# Mutations of a helical minibinder against a DUF4440 domain-containing protein

The starting design was a 69-residue, three-helix minibinder directed at a DUF4440 domain-containing protein from the Bacteroidota/Chlorobiota group. All structures and binding outcomes described here were computed, and none was measured experimentally.

Target sequence: MKPTLTTLLLLLSLALHAQEDRNSALFRAMQVQDSTFFERSFNRCDIEYLEEHITADLKFFHDQGGFQDRDTFFQNVKNNLCAGGPQKPIRKVDTNSLAVFPLYQNGQLYGAIQHGSHHFYLREAGKEDLWTSTAKFTHVWILVGETWKLSEVLSYDHLGPKDGD

Starting binder sequence: SDEEKIKESQGIALMTLKFAVEDFDEEDKKEALKLIEKFEKAVAEGKPIEELSKKLNEIVKKQEEKINR

This is the structural model for those sequences.
């Protein structure tokens, strides 16, 4: 007997509810993990925090900048993003865009997939932040002991300002 | 079981929140920790969590606004 429309709709409904409830403890934990990580590592250039919160095999995929392994990613943050100077790149997440998908192995939570949109700015003393781009992201977080570490970083669909448009 | 997986993930998540709020300003950290404790109790007792989660999110958004200024 062929599956009925009701059976197919139930299967689609289960797929649509795979993401974590926005009011769950896990969703809130990963929301705060995202904001803490990017504020400390990206915005405030806390290099020790960055080193402690990325995995040894981190991979970064950027649709315009290309691929970076862990060492390249770490050195680019340290030497380029955090080199100092009058303009500082700043990342701000669109919190309403966040979605979280828990990862289980043998019944144990081992990670989470988190995706959303974020915005980048240049900050300069005495000026308002200058918007430079918006992008989509997908991050894989791995739970190592009690610490969430960033393992996969996908940054894509970068859109810049339409100057003069 | 699915119930055991959900219970374990909630425990890990609440611990993650406790570590993360250590970076909050002292007043907001104190309030966030109170909400997390209530959240733990509500989960353990099977009580509704939506209002507690919304209150915690307000504190998180407040911290994010301070960062983004």

Binder helices 1 and 3 lay against the target helix bearing Ala25, Arg28, Ala29 and Val32. Helix 1 also reached target Tyr104, Leu109, Leu143 and Trp148, while the end of helix 3 met target Lys92 and Thr95. Below, residues belong to the binder unless marked as the target's.

## Mutant 1

Lysine was put in place of Ile12, which lay against target Leu109 and Leu143, and aspartate in place of Glu64, which touched target Ser35 and hydrogen-bonded to target Thr95. The predicted effect was negative, with no reliable binding arrangement. A charge between leucines or a shorter reach at position 64 could be responsible.

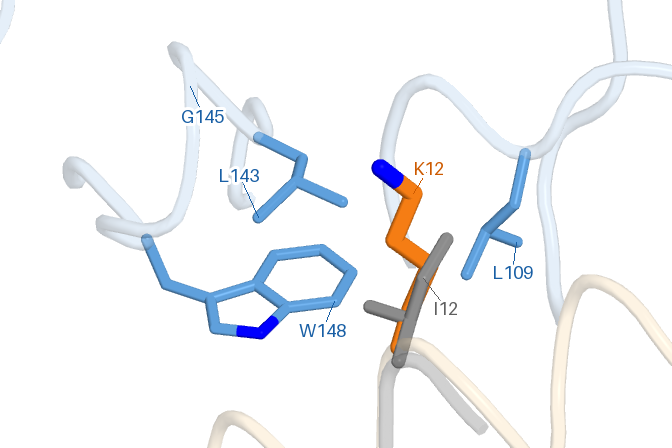
Lysine in place of Ile12 near target Leu109 and Leu143, with the old side chain gray, the new one orange and target residues blue. Throughout, dashed lines are the polar contacts of just the one model drawn; a bond that most other predictions lack is treated as absent in the text.

## Mutant 2

Tyrosine replaced Lys61, which grazed target Asn96. The mutation was predicted to be neutral and was not kept. The ring met target Gln31 and Thr95, but gains and losses elsewhere may have cancelled out.

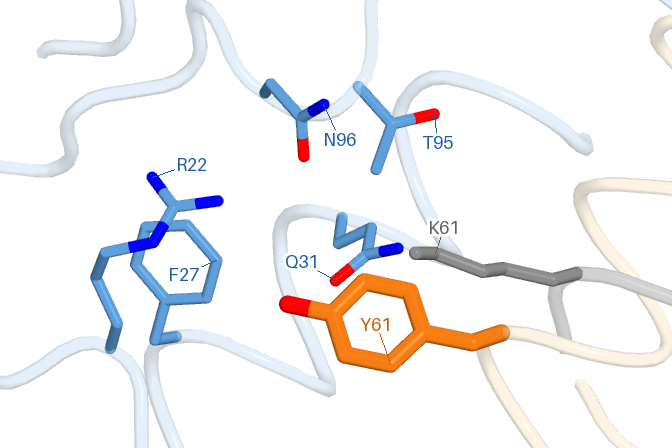
Tyrosine in place of Lys61, with target Gln31, Thr95 and Asn96.

## Mutant 3

This mutant carried arginine in place of Ile12, glutamine in place of Leu14, lysine in place of Glu50 and alanine in place of Glu64. Besides the contacts described for positions 12 and 64, Leu14 had touched target Ala25, and Glu50 had skimmed target Asn23. It came out far behind in the prediction, without a dependable placement. Making two hydrophobic contact residues polar may have contributed.

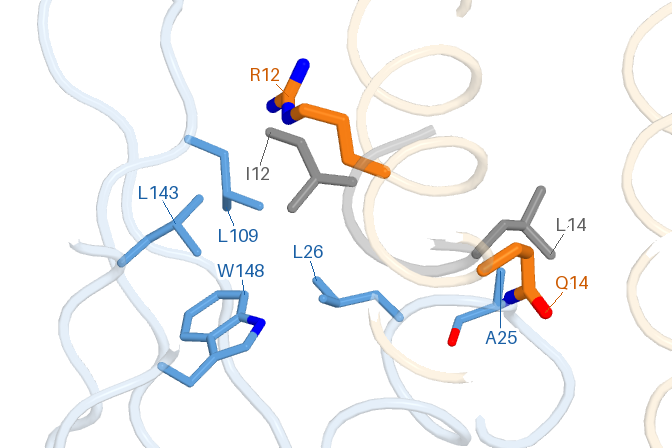
Arginine in place of Ile12 and glutamine in place of Leu14, overlaid on the earlier pose with target Ala25, Leu109 and Leu143.

## Mutant 4

Leucine alone replaced Ala13, which sat against target Ala25 and Leu26. The modelled interface deteriorated sharply, and the binder's position became uncertain. The helices probably approach too closely here to admit a larger side chain.

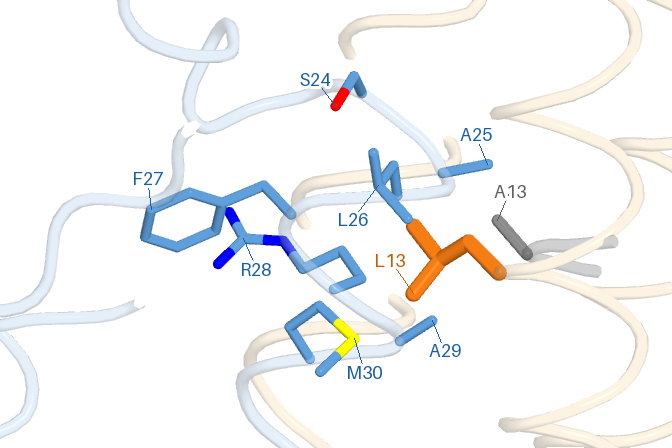
Leucine in place of Ala13, overlaid on the earlier pose with target Ala25, Leu26 and Ala29.

## Mutant 5

Arginine in place of Ile12 was combined with isoleucine in place of Thr16, alanine in place of Leu17 and asparagine in place of Arg69. Ile12 had met the two target leucines, Thr16 had hydrogen-bonded to target Trp148, Leu17 had covered target Arg28, Ala29 and Val32, and Arg69 had brushed target Arg123. The set was predicted to be strongly deleterious and could not be placed reliably. Three central contacts changed together, so the cause was unresolved.

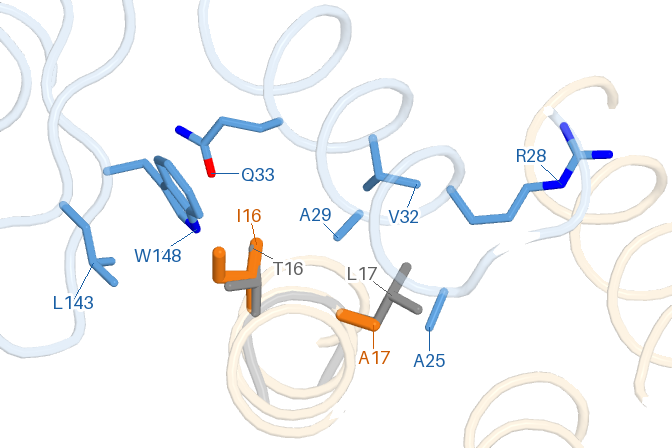
Isoleucine in place of Thr16 and alanine in place of Leu17, overlaid on the earlier pose with target Ala29, Val32 and Trp148.

## Mutant 6

Histidine replaced Glu8, which lay at the fringe of target Gly107 and Gln108. The predicted effect was strongly negative, leaving no trustworthy complex. Such faint contacts did not explain the loss.

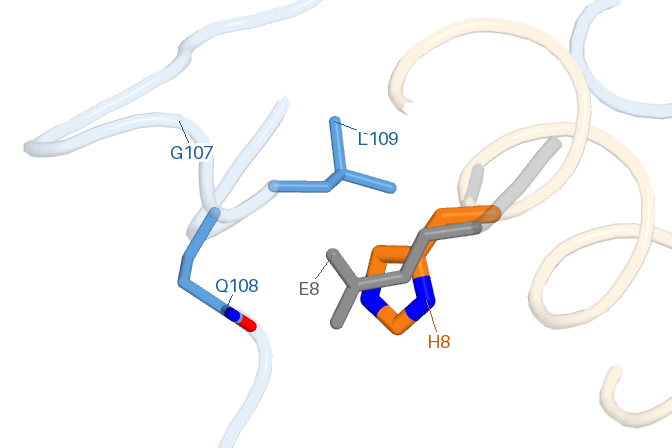
Histidine in place of Glu8, overlaid on the earlier pose with target Gly107, Gln108 and Leu109.

## Mutant 7

Tyrosine was introduced in place of Gln63, a helix 3 residue without a consistent target partner. The modelled interface improved greatly, making this the best design so far. Tyr63 hydrogen-bonded to target Thr36, probably because its long, rigid ring carried a hydroxyl across the gap. Elsewhere, Ile12 gained contact with target Trp148 and Glu8 bonded to the backbone of target Leu109, although a few hydrophobic contacts lapsed.

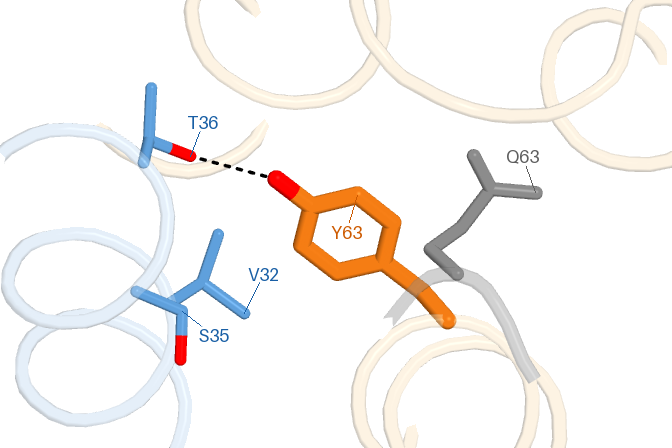
Tyrosine in place of Gln63, with target Val32, Ser35 and Thr36.

## Mutant 8

Isoleucine replaced Glu64, which now touched target Gln31 and Thr95 and hydrogen-bonded to target Ser35, and valine replaced Ile67, which rested on target Glu39. The pair came out ahead in the prediction and was carried forward. Ile64 met target Gln31 and Val32, and Val67 met target Ser35 and Glu39. Nonpolar cover for target Val32 may have outweighed the lost hydrogen bond, though neither mutation was tested alone.

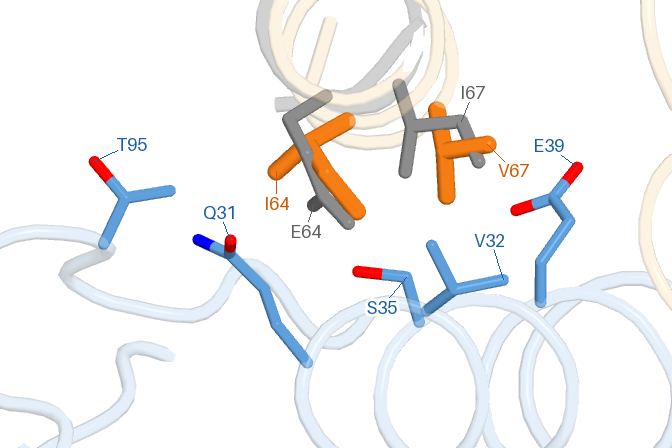
Isoleucine in place of Glu64 and valine in place of Ile67, with target Gln31, Val32, Ser35 and Glu39.

## Mutant 9

Glycines were put in place of Ala20 and Arg69, leucine in place of Phe39 and methionine in place of Ile64. Ala20 and Ile64 had contacted target Val32, Phe39 had grazed target Ala25, and the Arg69 backbone had bonded to target Arg123. The mutant fell far behind in the prediction, with its placement unsettled. Glycine may have loosened helix 1, among other possible causes.

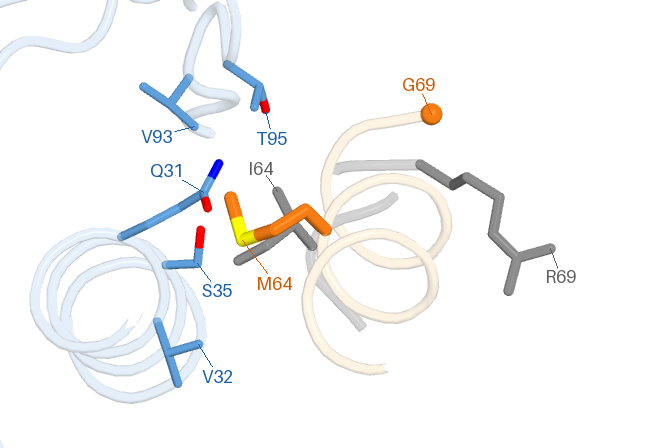
Methionine in place of Ile64 and glycine in place of Arg69, with target Gln31, Val32 and Thr95.

## Mutant 10

Tyrosine replaced Glu8, which bonded to the backbone of target Leu109, and alanine replaced Arg69, whose backbone bonded to target Arg123. The predicted effect was markedly negative. Tyr8 lay against target Gln108 and Leu109 without a hydrogen bond, and the Ala69 backbone bonded to target Lys92 instead. Either exchange could have been costly.

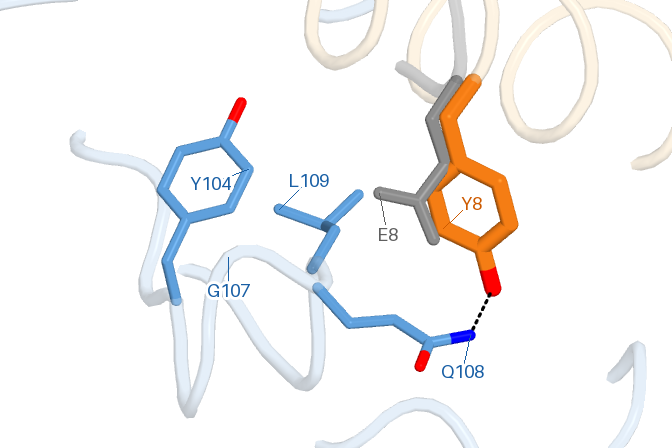
Tyrosine in place of Glu8, with target Gly107, Gln108 and Leu109.

## Mutant 11

Tyrosine took the place of Lys5, which rested on target Tyr104, and isoleucine that of Phe39, at the edge of target Ala25. The modelled interface deteriorated severely, and no arrangement was well supported. The ring may have crowded target Tyr104, or isoleucine may have disturbed the binder's own core.

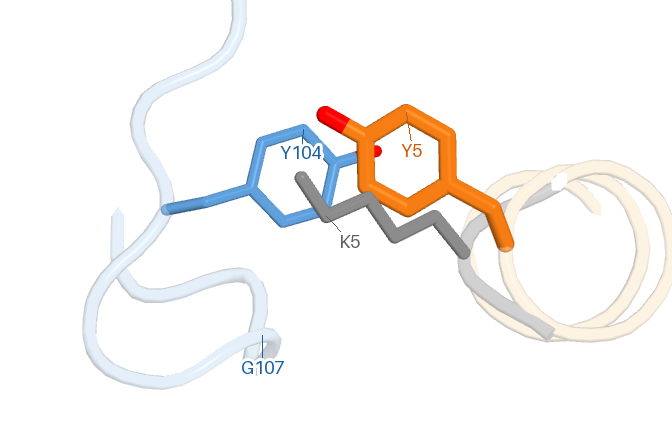
Tyrosine in place of Lys5, overlaid on the earlier pose with target Tyr104 and Gly107.

## Mutant 12

Leucine replaced Ile12, nestled among target Leu109, Leu143 and Trp148, and serine replaced Ala13, against target Ala25 and Leu26. These conservative changes were predicted to be highly deleterious, and the binder had no settled position. Altered branching or a buried hydroxyl may fit this close, nonpolar patch poorly.

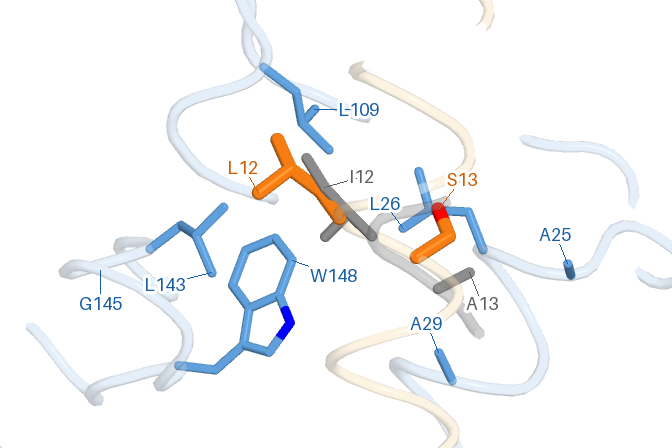
Leucine in place of Ile12 and serine in place of Ala13, overlaid on the earlier pose with target Leu26, Leu109 and Trp148.

## Mutant 13

Valine was put in place of Thr16, which touched target Ala29 and hydrogen-bonded to target Trp148. The predicted effect was strongly negative, and no reliable complex emerged. Valine resembles threonine in shape but lacks its hydroxyl, so the hydrogen bond probably mattered. The isoleucine in mutant 5 lacked that group too.

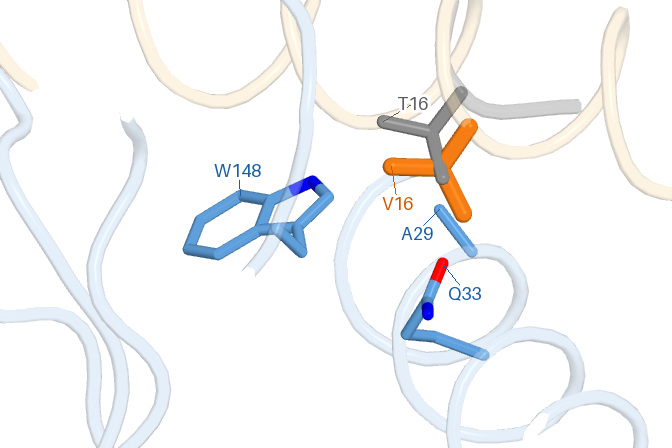
Valine in place of Thr16, overlaid on the earlier pose with target Ala29, Gln33 and Trp148.

## Mutant 14

Lysine replaced Ser9, now only loosely near target Leu26, Tyr104 and Leu109, and isoleucine replaced Leu17, which contacted target Ala29 and Val32. The modelled interface improved, and both mutations were retained. Lys9 lay along target Leu26, formed a salt bridge with target Glu20 and hydrogen-bonded to target Tyr104, whereas Ile17 only skimmed target Val32. Lysine's reach and charge were a plausible, though not isolated, source of the gain.

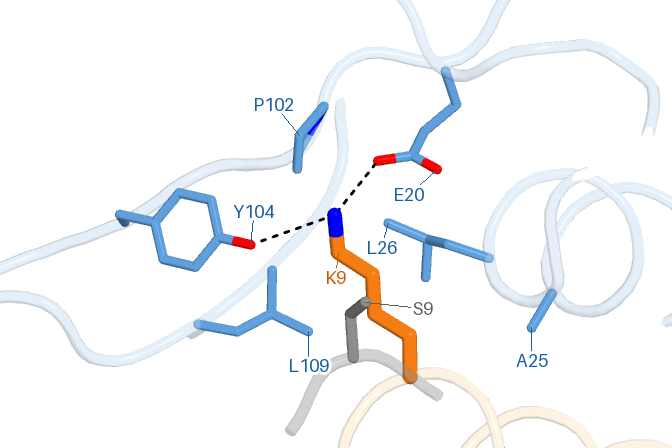
Lysine in place of Ser9, with target Glu20, Leu26 and Tyr104.

## Mutant 15

Aspartate was introduced in place of Glu8, then lightly touching target Gln108 and Leu109, and tyrosine in place of Met15, which lay on target Glu146. This mutant came out behind in the prediction. Tyr15 kept the same partner, while Asp8 only grazed target Gln108. Thr16 lost contact with target Val32, perhaps reflecting a small shift of helix 1.

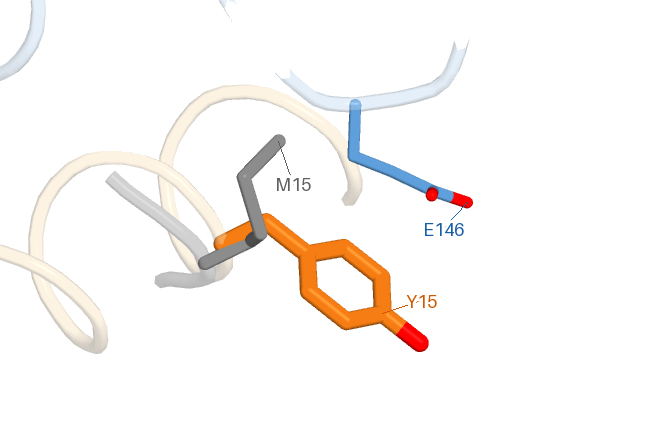
Tyrosine in place of Met15, with target Glu146.

## Mutant 16

The mutations were glutamine in place of Glu8, lysine in place of Met15, isoleucine in place of Ala20 and glutamate in place of Asp23. Glu8 and Met15 sat as just described, Ala20 brushed target Val32, Thr36 and Arg40, and Asp23 formed salt bridges with target Arg40 and Arg44. The combination was predicted to be strongly deleterious. Yet Gln8 bonded to the target backbone, Lys15 paired with target Glu146, Ile20 met target Val32 and Thr36, and Glu23 kept both bridges. A few neighboring contacts lapsed, but these did not clearly explain the result.

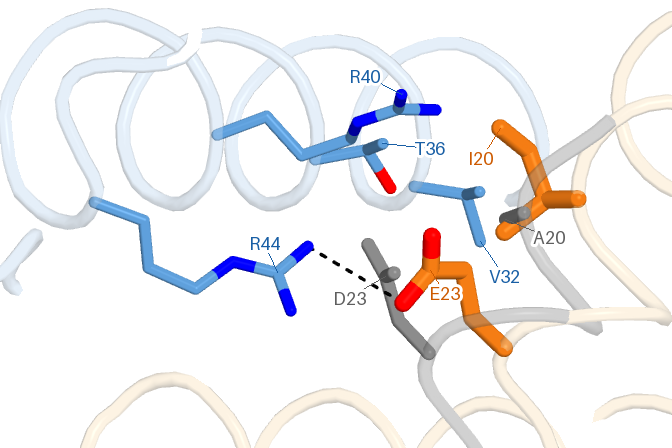
Isoleucine in place of Ala20 and glutamate in place of Asp23, with target Val32, Thr36, Arg40 and Arg44.

## Mutant 17

This mutant had asparagine in place of Asp23, threonine in place of Asn57, leucine in place of Ile64 and tryptophan in place of Asn68. Asp23 had paired with the two target arginines, Asn57 had grazed target Arg28, Ile64 had touched target Gln31, Val32 and Thr95, and Asn68 had hydrogen-bonded to target Ser35 and Val93. The modelled interface deteriorated badly, with no credible placement. The lost charge or tryptophan's bulk may have contributed.

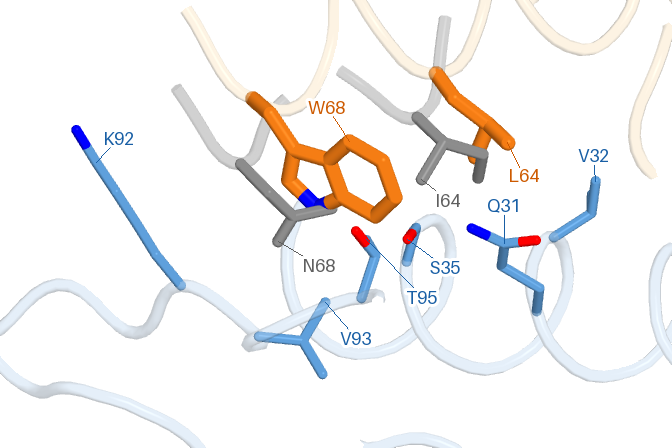
Leucine in place of Ile64 and tryptophan in place of Asn68, with target Val32, Ser35, Val93 and Thr95.

## Mutant 18

Lysine replaced Phe19, leucine replaced Ala20, tyrosine replaced Phe39 and isoleucine replaced Val60. Phe19 had lain against target Glu146 and bonded through its backbone to target Arg40, Ala20 had brushed target Val32, Thr36 and Arg40, Phe39 had lacked a regular partner, and Val60 had touched target Arg28 and Val32. The set was predicted to be beneficial and was kept. Lys19 formed a salt bridge with target Glu146, and Leu20 spread over target Val32, Gln33 and Thr36. Ile60 kept its partners, and Tyr39 grazed target Ala25. Charge pairing and fuller packing may both have helped, although mutant 16 made similar contacts without predicted benefit.

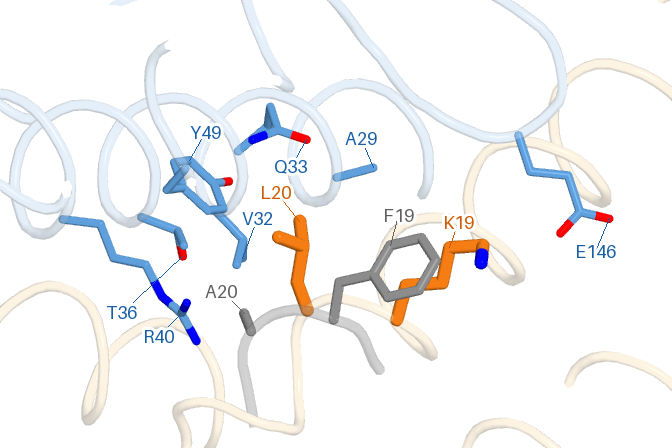
Lysine in place of Phe19 and leucine in place of Ala20, with target Val32, Gln33, Thr36 and Glu146.

## The final design and what the predictions favor

Mutant 18, which inherited the mutations of mutants 7, 8 and 14, was the best overall and came out far ahead of the starting design in the prediction.

Final binder sequence: SDEEKIKEKQGIALMTIKKLVEDFDEEDKKEALKLIEKYEKAVAEGKPIEELSKKLNEIIKKYIEKVNR

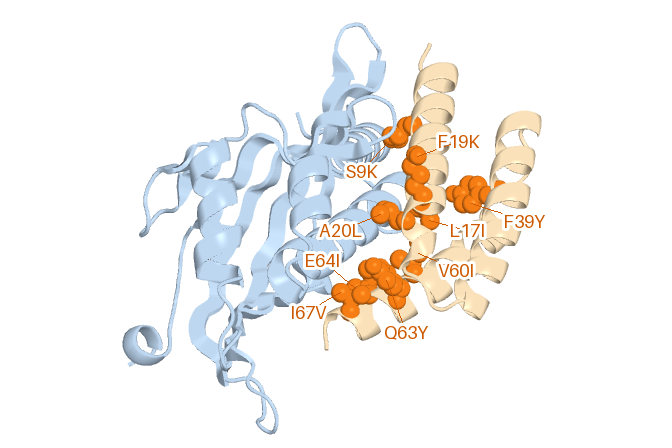
The final complex, with the target pale blue, the binder pale orange and side chains differing from the start as orange spheres.

On helix 1, the predictions favored a close-fitting center: isoleucine at 12 against target Leu109, Leu143 and Trp148, a small alanine at 13, and a threonine hydroxyl at 16 for target Trp148. Around target Val32 they favored nonpolar side chains at 20, 60 and 64, with tyrosine at 63 reaching target Thr36. At the rim they favored complementary charges: lysines at 9 and 19 for target Glu20 and Glu146, and aspartate at 23 for target Arg40.

Single mutations argued for Tyr63 and against bulk at 13, losing the hydroxyl at 16 and histidine at 8. The other preferences rested on combined changes, which also cautioned against placing a charge at 12 or replacing Glu8 at all.